Methionine is the signature residue of this site on the nucleoid-associated protein LCABL_24440 from Lacticaseibacillus casei. It recurs along the target's helices, offering flexible, nonpolar side chains between glutamines that can donate and accept hydrogen bonds. The binder is a helical miniprotein of 73 residues.

Target sequence: MGNMQGMMKQMQKMQKEMQAAQRELYATEFEGKSASDMVTVKFTGEKIMKDIQIKPEAIDPDDPDMLQDLIIEAVNQAMGTIDKETQDKMGKYTRGLPM

Starting binder sequence: MSPRLARELEREYERIRREILALAGRLTRFEVRIFLRWAEKFYRRARREGSLEDLREGTAAIRERLERVLAER

Here is the predicted structure of the unmutated complex.
């Protein structure tokens, strides 16, 4: 009985720790940038976009695909950073379980 | 351990897993995963000890924590 009691306390402790780490991750702002800082995006760790800034130089009527590519680059950079930080902060709580 | 006890342990384990997964739309993916991990840990321990009572204590603790998490939303 004492070992099961210890496990229940450990579960409560780890769940609370995970919740705190999750709140910290979700409160963190993550930035992604394209080449030459032409496009900058800001996301929460929950992957909600909060802001996008586009320099006028990124807007070229003769090459509309350029803006699209810059946005893709900035967003993909932000997503990669969020994924890395998510694994670093949250991986220990979910290790060994299938997604 | 008797076959009946093993089946009862498995049924209780399957029940808590279904309850957690049924709440997946109201939980983050991290919350779902940590509760599933602990359900499995309680199940493995209860099988080693041959104790359905221990498993039910563990799953009751999970249900209580789930209720508190959802109430904080």
């Amino acid at each position: 009985m004492g070992n099961m009691q210890g496990m229940m306390k450990q579960m409560q402790k780890m769940q609370k720790e995970m919740q705190a780490a999750q709140r910290e991750l979700y409160a963190t702002e993550f930035e992604g940038k394209s080449a030459s800082d032409m496009v900058t995006v800001k996301f929460t760790g929950e992957k909600i976009m909060k802001d996008i800034q586009i320099k006028p130089e990124a807007i070229d009527p003769d090459d509309p695909d350029m803006l699209q590519d810059l946005i893709i680059e900035a967003v993909n950079q932000a997503m990669g950073t969020i994924d890395k930080e998510t694994q670093d902060k949250m991986g220990k709580y979910t290790r060994g379980l299938p997604m | 351990m008797s076959p009946r006890l093993a089946r009862e342990l498995e049924r209780e384990y399957e029940r808590i897993r279904r309850e957690i997964l049924a709440l997946a739309g109201r939980l983050t993916r991290f919350e779902v995963r940590i509760f599933l991990r602990w359900a499995e840990k309680f199940y493995r321990r209860a099988r080693r000890e041959g104790s359905l009572e221990d498993l039910r204590e563990g799953t009751a603790a999970i249900r209580e924590r789930l209720e508190r998490v959802l109430a904080e939303r």

All structures and binding outcomes described here are computed, not measured. Each variant is made from, and compared with, the incumbent, the best design so far.

## Variant 1: positions 30 and 54

The substitutions p.Phe30Val and p.Asp54Val come together. Binder Phe30, in helix 2, rests against target Gln22, Tyr26, Thr86 and Met90; binder Asp54, in helix 3, meets target Met4. Predicted affinity declines from that of the starting design, which remains the incumbent. No reliable bound arrangement emerges. Valine may be too short to span the phenylalanine's partners, but either substitution could be responsible.

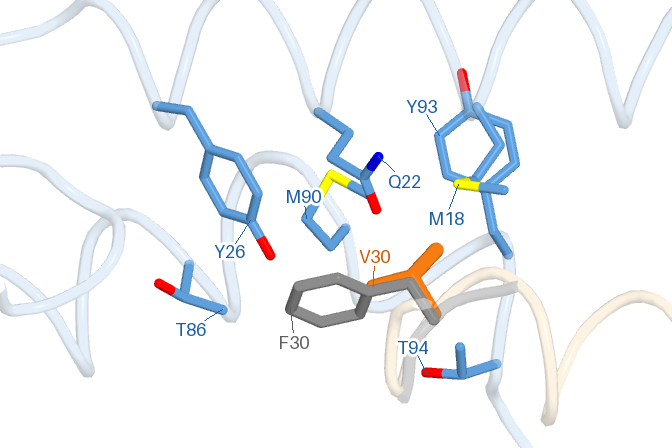
Binder p.Phe30Val laid onto the incumbent's pose, with the old side chain gray, the new one orange, and target residues including Gln22, Tyr26, Thr86 and Met90 blue. Each close-up shows one of several predicted models, with close polar atoms joined by dashes; a bond that most other predictions lack is treated as absent in the text.

## Variant 2: positions 57 and 65

Helix 3 receives p.Glu57Ile and p.Arg65Asp. Binder Glu57 touches target Met8, while binder Arg65 hydrogen-bonds to target Gln15 and lies against the like-charged Lys16. Were the binder to take on both, the expected result would be a loss of binding, so neither is kept. The complex is too uncertain to interpret. Aspartate might seem a better neighbour for lysine, but any such benefit fails to carry the pair.

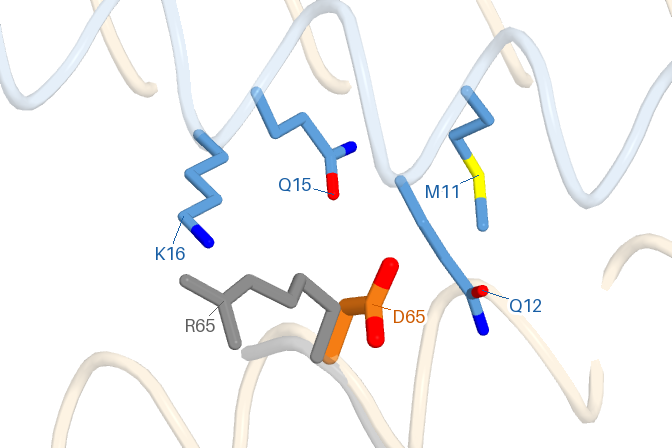
Binder p.Arg65Asp with target Met11, Gln12, Gln15 and Lys16.

## Variant 3: position 65

Alone, p.Arg65Asn replaces the arginine beside target Gln15 and Lys16 with a short, neutral amide. The predicted outcome is essentially unchanged affinity, and the incumbent stands. Asparagine only grazes target Met11 and Gln12. The lost hydrogen bond may be worth little, or relief of charge repulsion may offset it.

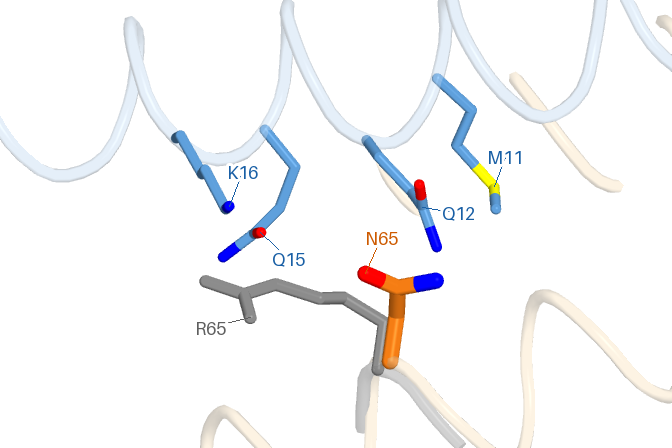
Binder p.Arg65Asn with target Met11, Gln12, Gln15 and Lys16.

## Variant 4: position 38

Binder Trp38, in helix 2, lies across target Met7, Gln10, Met11 and Met14. With p.Trp38Phe, the modelled binder appears to hold the target about as tightly, and tryptophan stays. The smaller ring keeps every partner except target Met7, which binder Lys41 picks up, and binder Arg33 gains a hydrogen bond to the backbone of target Thr94. Either aromatic side chain seems adequate here.

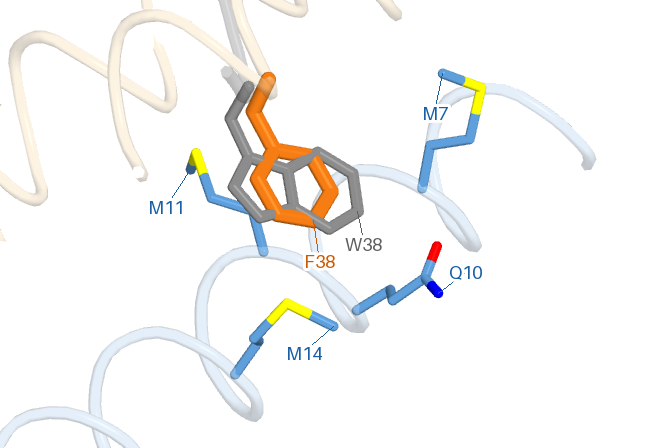
Binder p.Trp38Phe with target Met7, Gln10, Met11 and Met14.

## Variant 5: position 30

The substitution p.Phe30Arg exchanges the ring among target Gln22, Tyr26, Thr86 and Met90 for a flexible, charged chain. Computed affinity falls below the incumbent's, and the variant is set aside. Its contacts cannot be assigned with confidence. Plausibly, this partly nonpolar patch cannot repay the cost of stripping water from arginine.

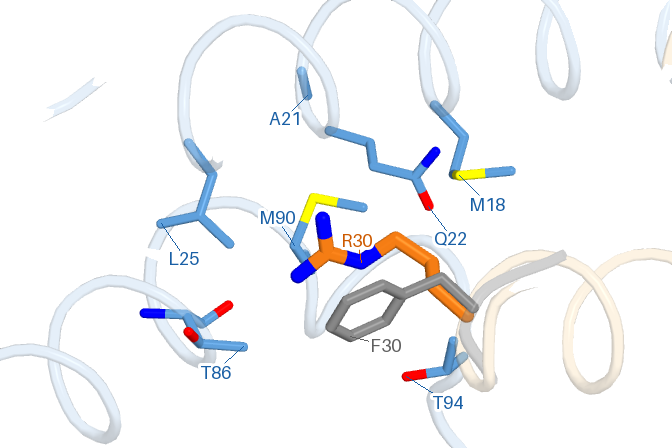
Binder p.Phe30Arg laid onto the incumbent's pose, near target Met18, Gln22, Leu25 and Met90.

## Variant 6: position 54

Binder Asp54 touches target Met4. Were the binder to adopt p.Asp54Tyr, the predicted result would be weaker binding, so aspartate remains. There is no dependable pose to explain why. Aromatic rings often pair well with methionine, but a nearby methionine is evidently no guarantee.

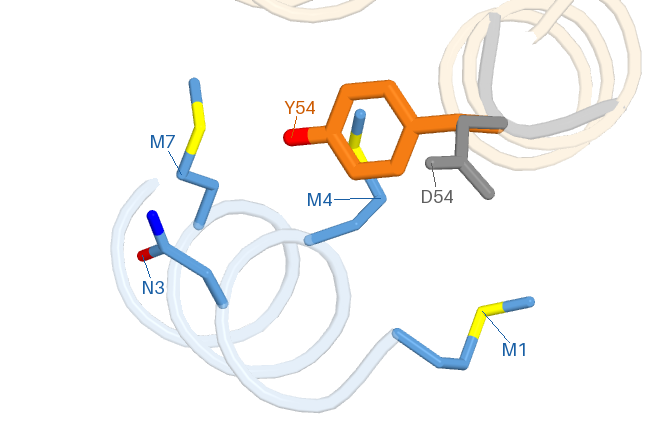
Binder p.Asp54Tyr laid onto the incumbent's pose, near target Met1, Asn3, Met4 and Met7.

## Variant 7: position 36

The substitution p.Leu36His alters a helix 2 residue that has no persistent contact with the target. The prediction is for much the same affinity, leaving the incumbent in place. Histidine likewise finds no steady partner, which probably explains the tolerance.

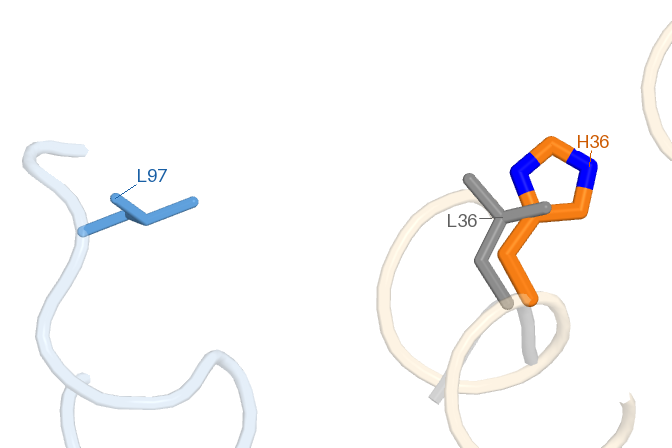
Binder p.Leu36His with target Leu97.

## Variant 8: position 28

Binder Thr28, in the loop before helix 2, hydrogen-bonds to target Gln22 and leans on both it and Tyr26. With p.Thr28Asp, the binder is predicted to bind about as tightly, and threonine is retained. Aspartate hydrogen-bonds to both target residues, but packing is lost between binder Phe30 and target Gln22, and between binder Arg65 and target Gln15. The gains and losses may cancel.

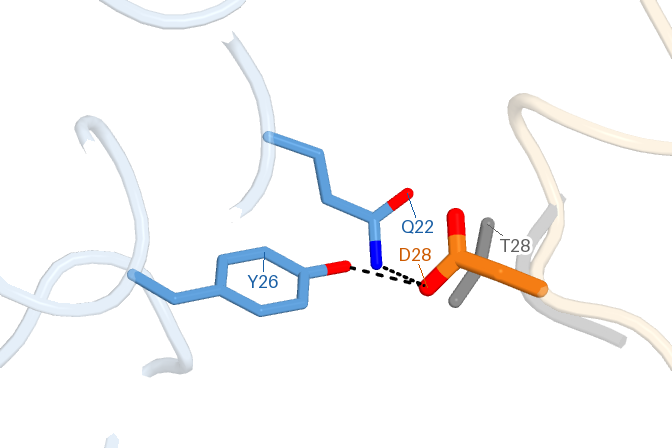
Binder p.Thr28Asp with target Gln22 and Tyr26.

## Variant 9: positions 30 and 54

Here p.Phe30Trp enlarges the ring beside target Tyr26 and Met90, while p.Asp54Asn removes the charge beside target Met4. Modelled affinity drops relative to the incumbent, and both are discarded. The binder cannot be placed reliably. Tryptophan may be too bulky, although the effect of the asparagine cannot be separated out.

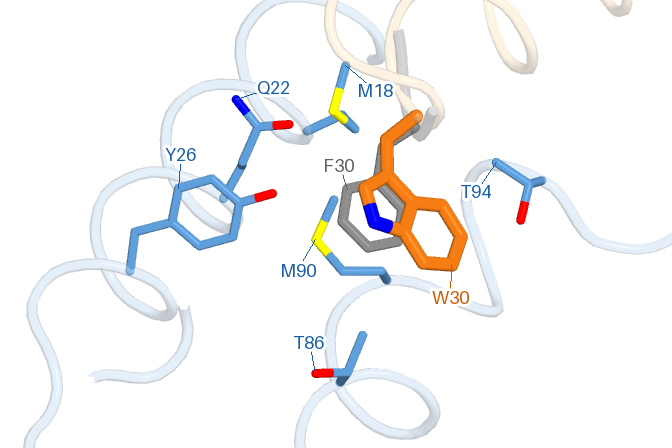
Binder p.Phe30Trp with target Gln22, Tyr26, Thr86 and Met90.

## Variant 10: position 69

Binder Val69, in helix 3, just brushes target Gln15 and Gln19. Were the binder to take on p.Val69Thr, no appreciable change in binding would be expected, so the incumbent holds. The new hydroxyl hydrogen-bonds to target Gln15. Binder Arg65 shifts its packing from target Gln15 and Lys16 to Gln12, and binder Arg37 meets target Arg95. A peripheral hydrogen bond may do little more than replace one to water.

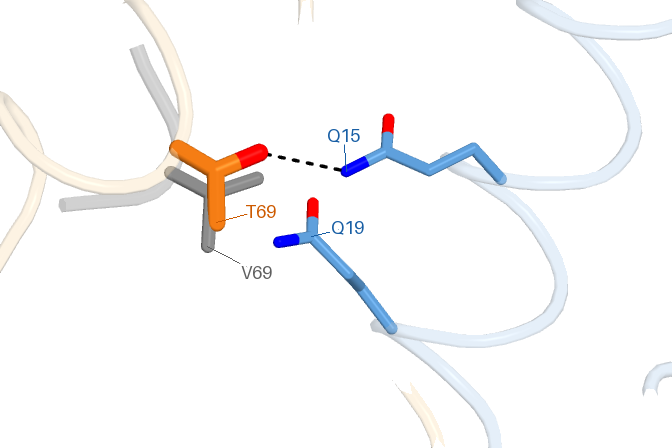
Binder p.Val69Thr with target Gln15 and Gln19.

## Variant 11: positions 30 and 57

The substitution p.Phe30Met removes the ring next to target Tyr26 and Met90, and p.Glu57Tyr adds one next to target Met8. The computed outcome is a loss of affinity, and neither goes forward. No trustworthy pose is available. A preference for phenylalanine would fit every variant at binder position 30, though only the arginine substitution tests that position alone.

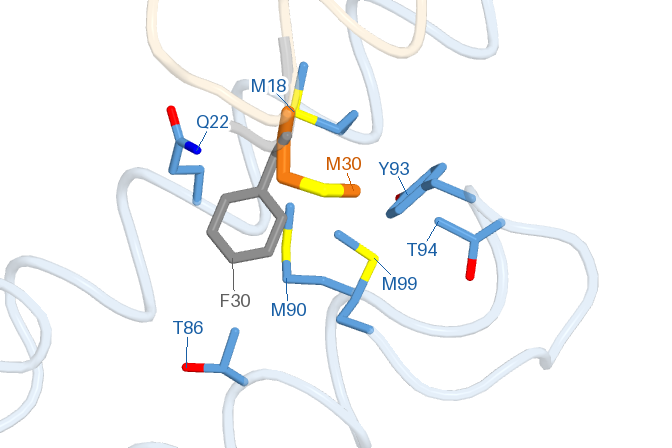
Binder p.Phe30Met with target Met18, Gln22, Thr86 and Met90.

## Variant 12: position 45

Binder Arg45, in helix 2, lies along target Asn3, Met4 and Met7. With p.Arg45Ser, the modelled binder appears to grip more tightly and becomes the incumbent. Serine keeps only the contact with target Met7, while distant binder Arg33 gains hydrogen bonds to the backbone of target Pro98 and Met99. Removing a long, charged side chain from beside the methionines may let the partners settle together more easily.

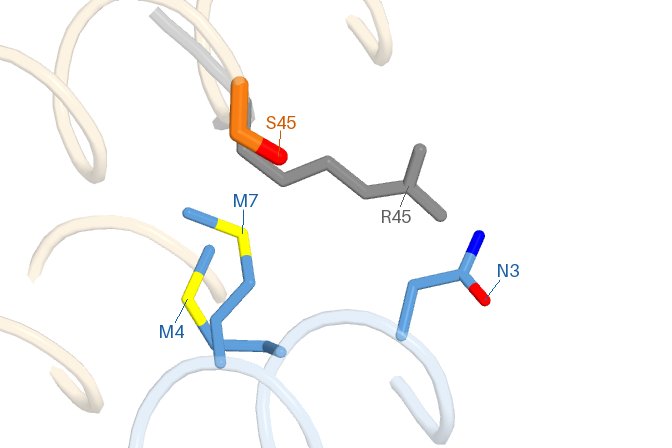
Binder p.Arg45Ser with target Asn3, Met4 and Met7.

## Variant 13: positions 42 and 69

The new incumbent receives p.Phe42Leu and p.Val69Thr. Binder Phe42, in helix 2, nestles among target Met4, Met7, Met8 and Met11, whereas binder Val69 skims target Gln15 and Gln19. Predicted affinity declines steeply, and the pair is rejected. No convincing complex is obtained. Since p.Val69Thr alone is neutral in the starting design, suspicion falls on leucine, which lacks a broad aromatic face for the methionines to rest on.

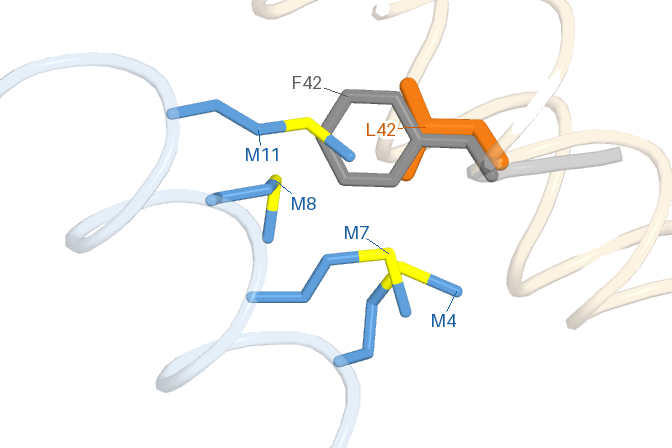
Binder p.Phe42Leu with target Met4, Met7, Met8 and Met11.

## Variant 14: position 54

Binder Asp54 still meets target Met4. Were the binder, now carrying Ser45, to accept p.Asp54Tyr, the computed result would be a loss of binding, so aspartate stays. Tyrosine does contact target Met4, as does binder Glu57. Binder Arg37 gains a hydrogen bond to the backbone of target Lys92, while binder Arg33 loses its bond to target Met99. These contacts do not readily explain the decline, but tyrosine fares poorly in both backgrounds.

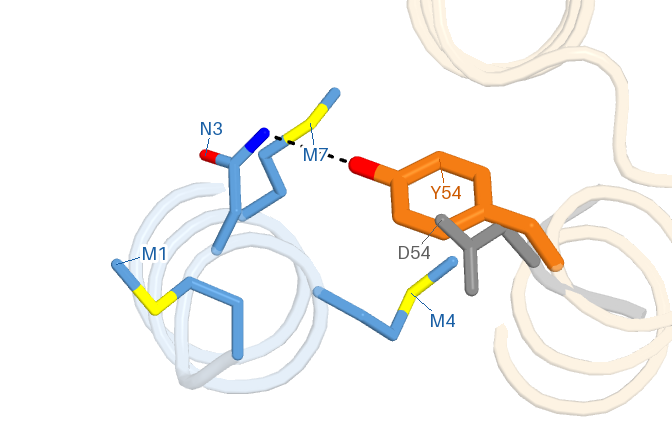
Binder p.Asp54Tyr with target Met1, Asn3, Met4 and Met7.

## Variant 15: positions 35 and 37

Helix 2 receives p.Phe35Gly and p.Arg37Trp. Binder Phe35 rests on target Gln15, and binder Arg37 hydrogen-bonds to the backbone of target Arg95. The predicted outcome is a gain of affinity, and both join Ser45 in the incumbent.

Glycine scarcely reaches target Gln15, while tryptophan settles against target Leu97. Binder Phe30 adds contacts with target Met18 and Thr94, and binder Glu31 hydrogen-bonds to target Gln22. Binder Arg33 gives up its bonds to target Pro98 and Met99, and binder Ile34 leaves target Met14. Tryptophan may supply useful nonpolar surface, or glycine may make room for the helix to shift; neither can be credited alone.

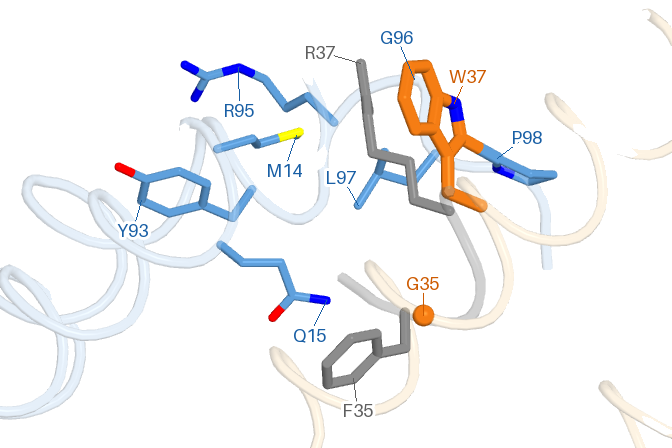
Binder p.Arg37Trp and p.Phe35Gly with target Met14, Gln15, Tyr93, Arg95 and Leu97.

## Variant 16: position 28

Binder Thr28 still hydrogen-bonds to target Gln22 and touches target Tyr26. With p.Thr28Asn, the binder is predicted to bind far less tightly, and the incumbent is unchanged. The bound geometry is unresolved. Threonine and the previously tolerated aspartate may both stabilize the start of helix 2 better than asparagine does here, although the differing backgrounds make that comparison tentative.

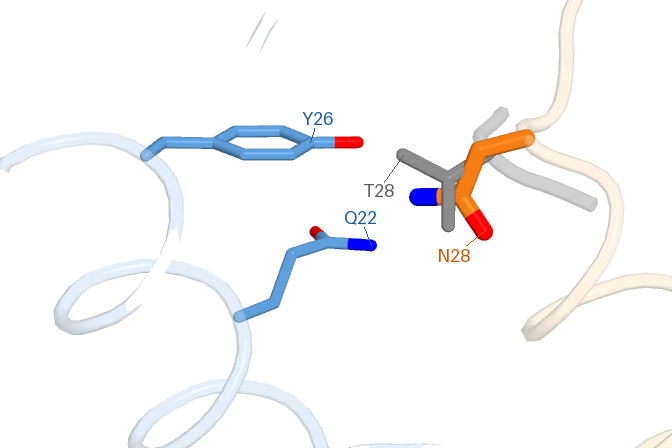
Binder p.Thr28Asn with target Gln22 and Tyr26.

## Variant 17: position 34

The substitution p.Ile34Phe puts a ring in helix 2 where isoleucine contacts target Gln15, Met18 and Tyr93. Computed affinity improves greatly, and the variant becomes the incumbent. Phenylalanine keeps those partners and also reaches target Met11 and Met14. Binder Phe30 trades target Met18 for Gln22, Leu25 and Tyr26; binder Trp37 leaves target Leu97, and binder Trp38 leaves target Met14. The ring probably fills a methionine-lined hollow that isoleucine only partly occupies.

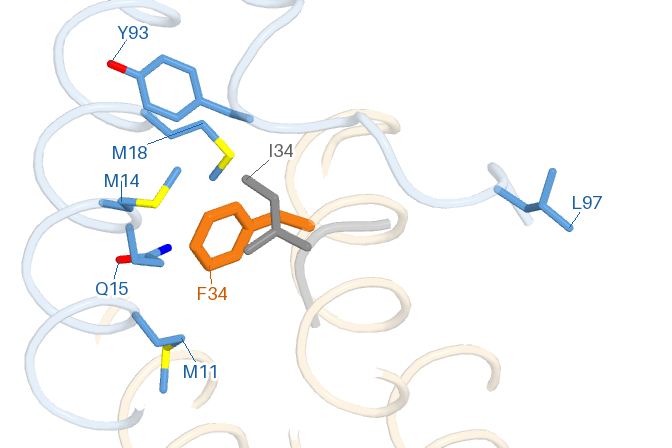
Binder p.Ile34Phe with target Met11, Met14, Gln15, Met18 and Tyr93.

## The resulting design

The best design overall is variant 17, which carries p.Ile34Phe, p.Phe35Gly, p.Arg37Trp and p.Arg45Ser. It is predicted to bind far better than the start, and its interface is modelled with confidence.

Final binder sequence: MSPRLARELEREYERIRREILALAGRLTRFEVRFGLWWAEKFYRSARREGSLEDLREGTAAIRERLERVLAER

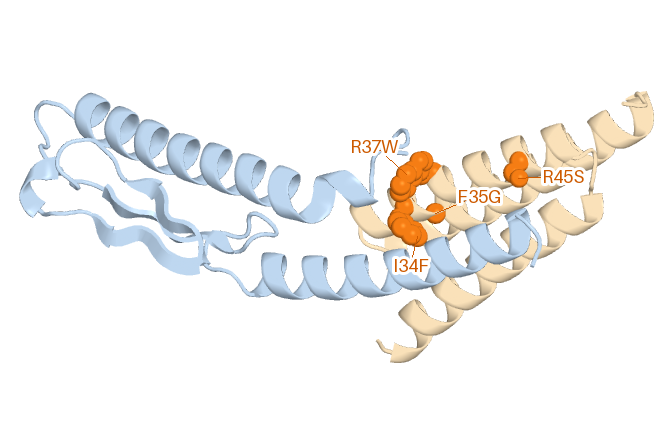
The whole final complex, with the target pale blue, the binder pale orange, and side chains that differ from the start as orange spheres.

## What the target asks of a binder

The predictions favor a helix that presents aromatic rings to the target's methionines, whose pliable chains and polarizable sulfurs suit flat, nonpolar faces. Binder Phe34, between target Met11, Met14, Met18 and Tyr93, has the clearest support. On one side, binder Phe30 meets target Tyr26 and Met90; on the other, binder Phe42 occupies the cluster from target Met4 to Met11. Binder position 38 accepts tryptophan or phenylalanine. Binder Trp37, which finally lies against target Met14, Tyr93 and Arg95, is favored in combination with Gly35.

Toward the ends of this surface, the predictions favor small polar side chains: binder Thr28 hydrogen-bonding to target Gln22, and binder Ser45 to target Asn3. Binder positions 36, 65 and 69 each tolerate the single polar substitution tried, without predicted gain. The binder substitutions to avoid are arginine at 30, tyrosine at 54 and asparagine at 28 and, on the less direct evidence of paired changes, leucine at 42 and other replacements for Phe30.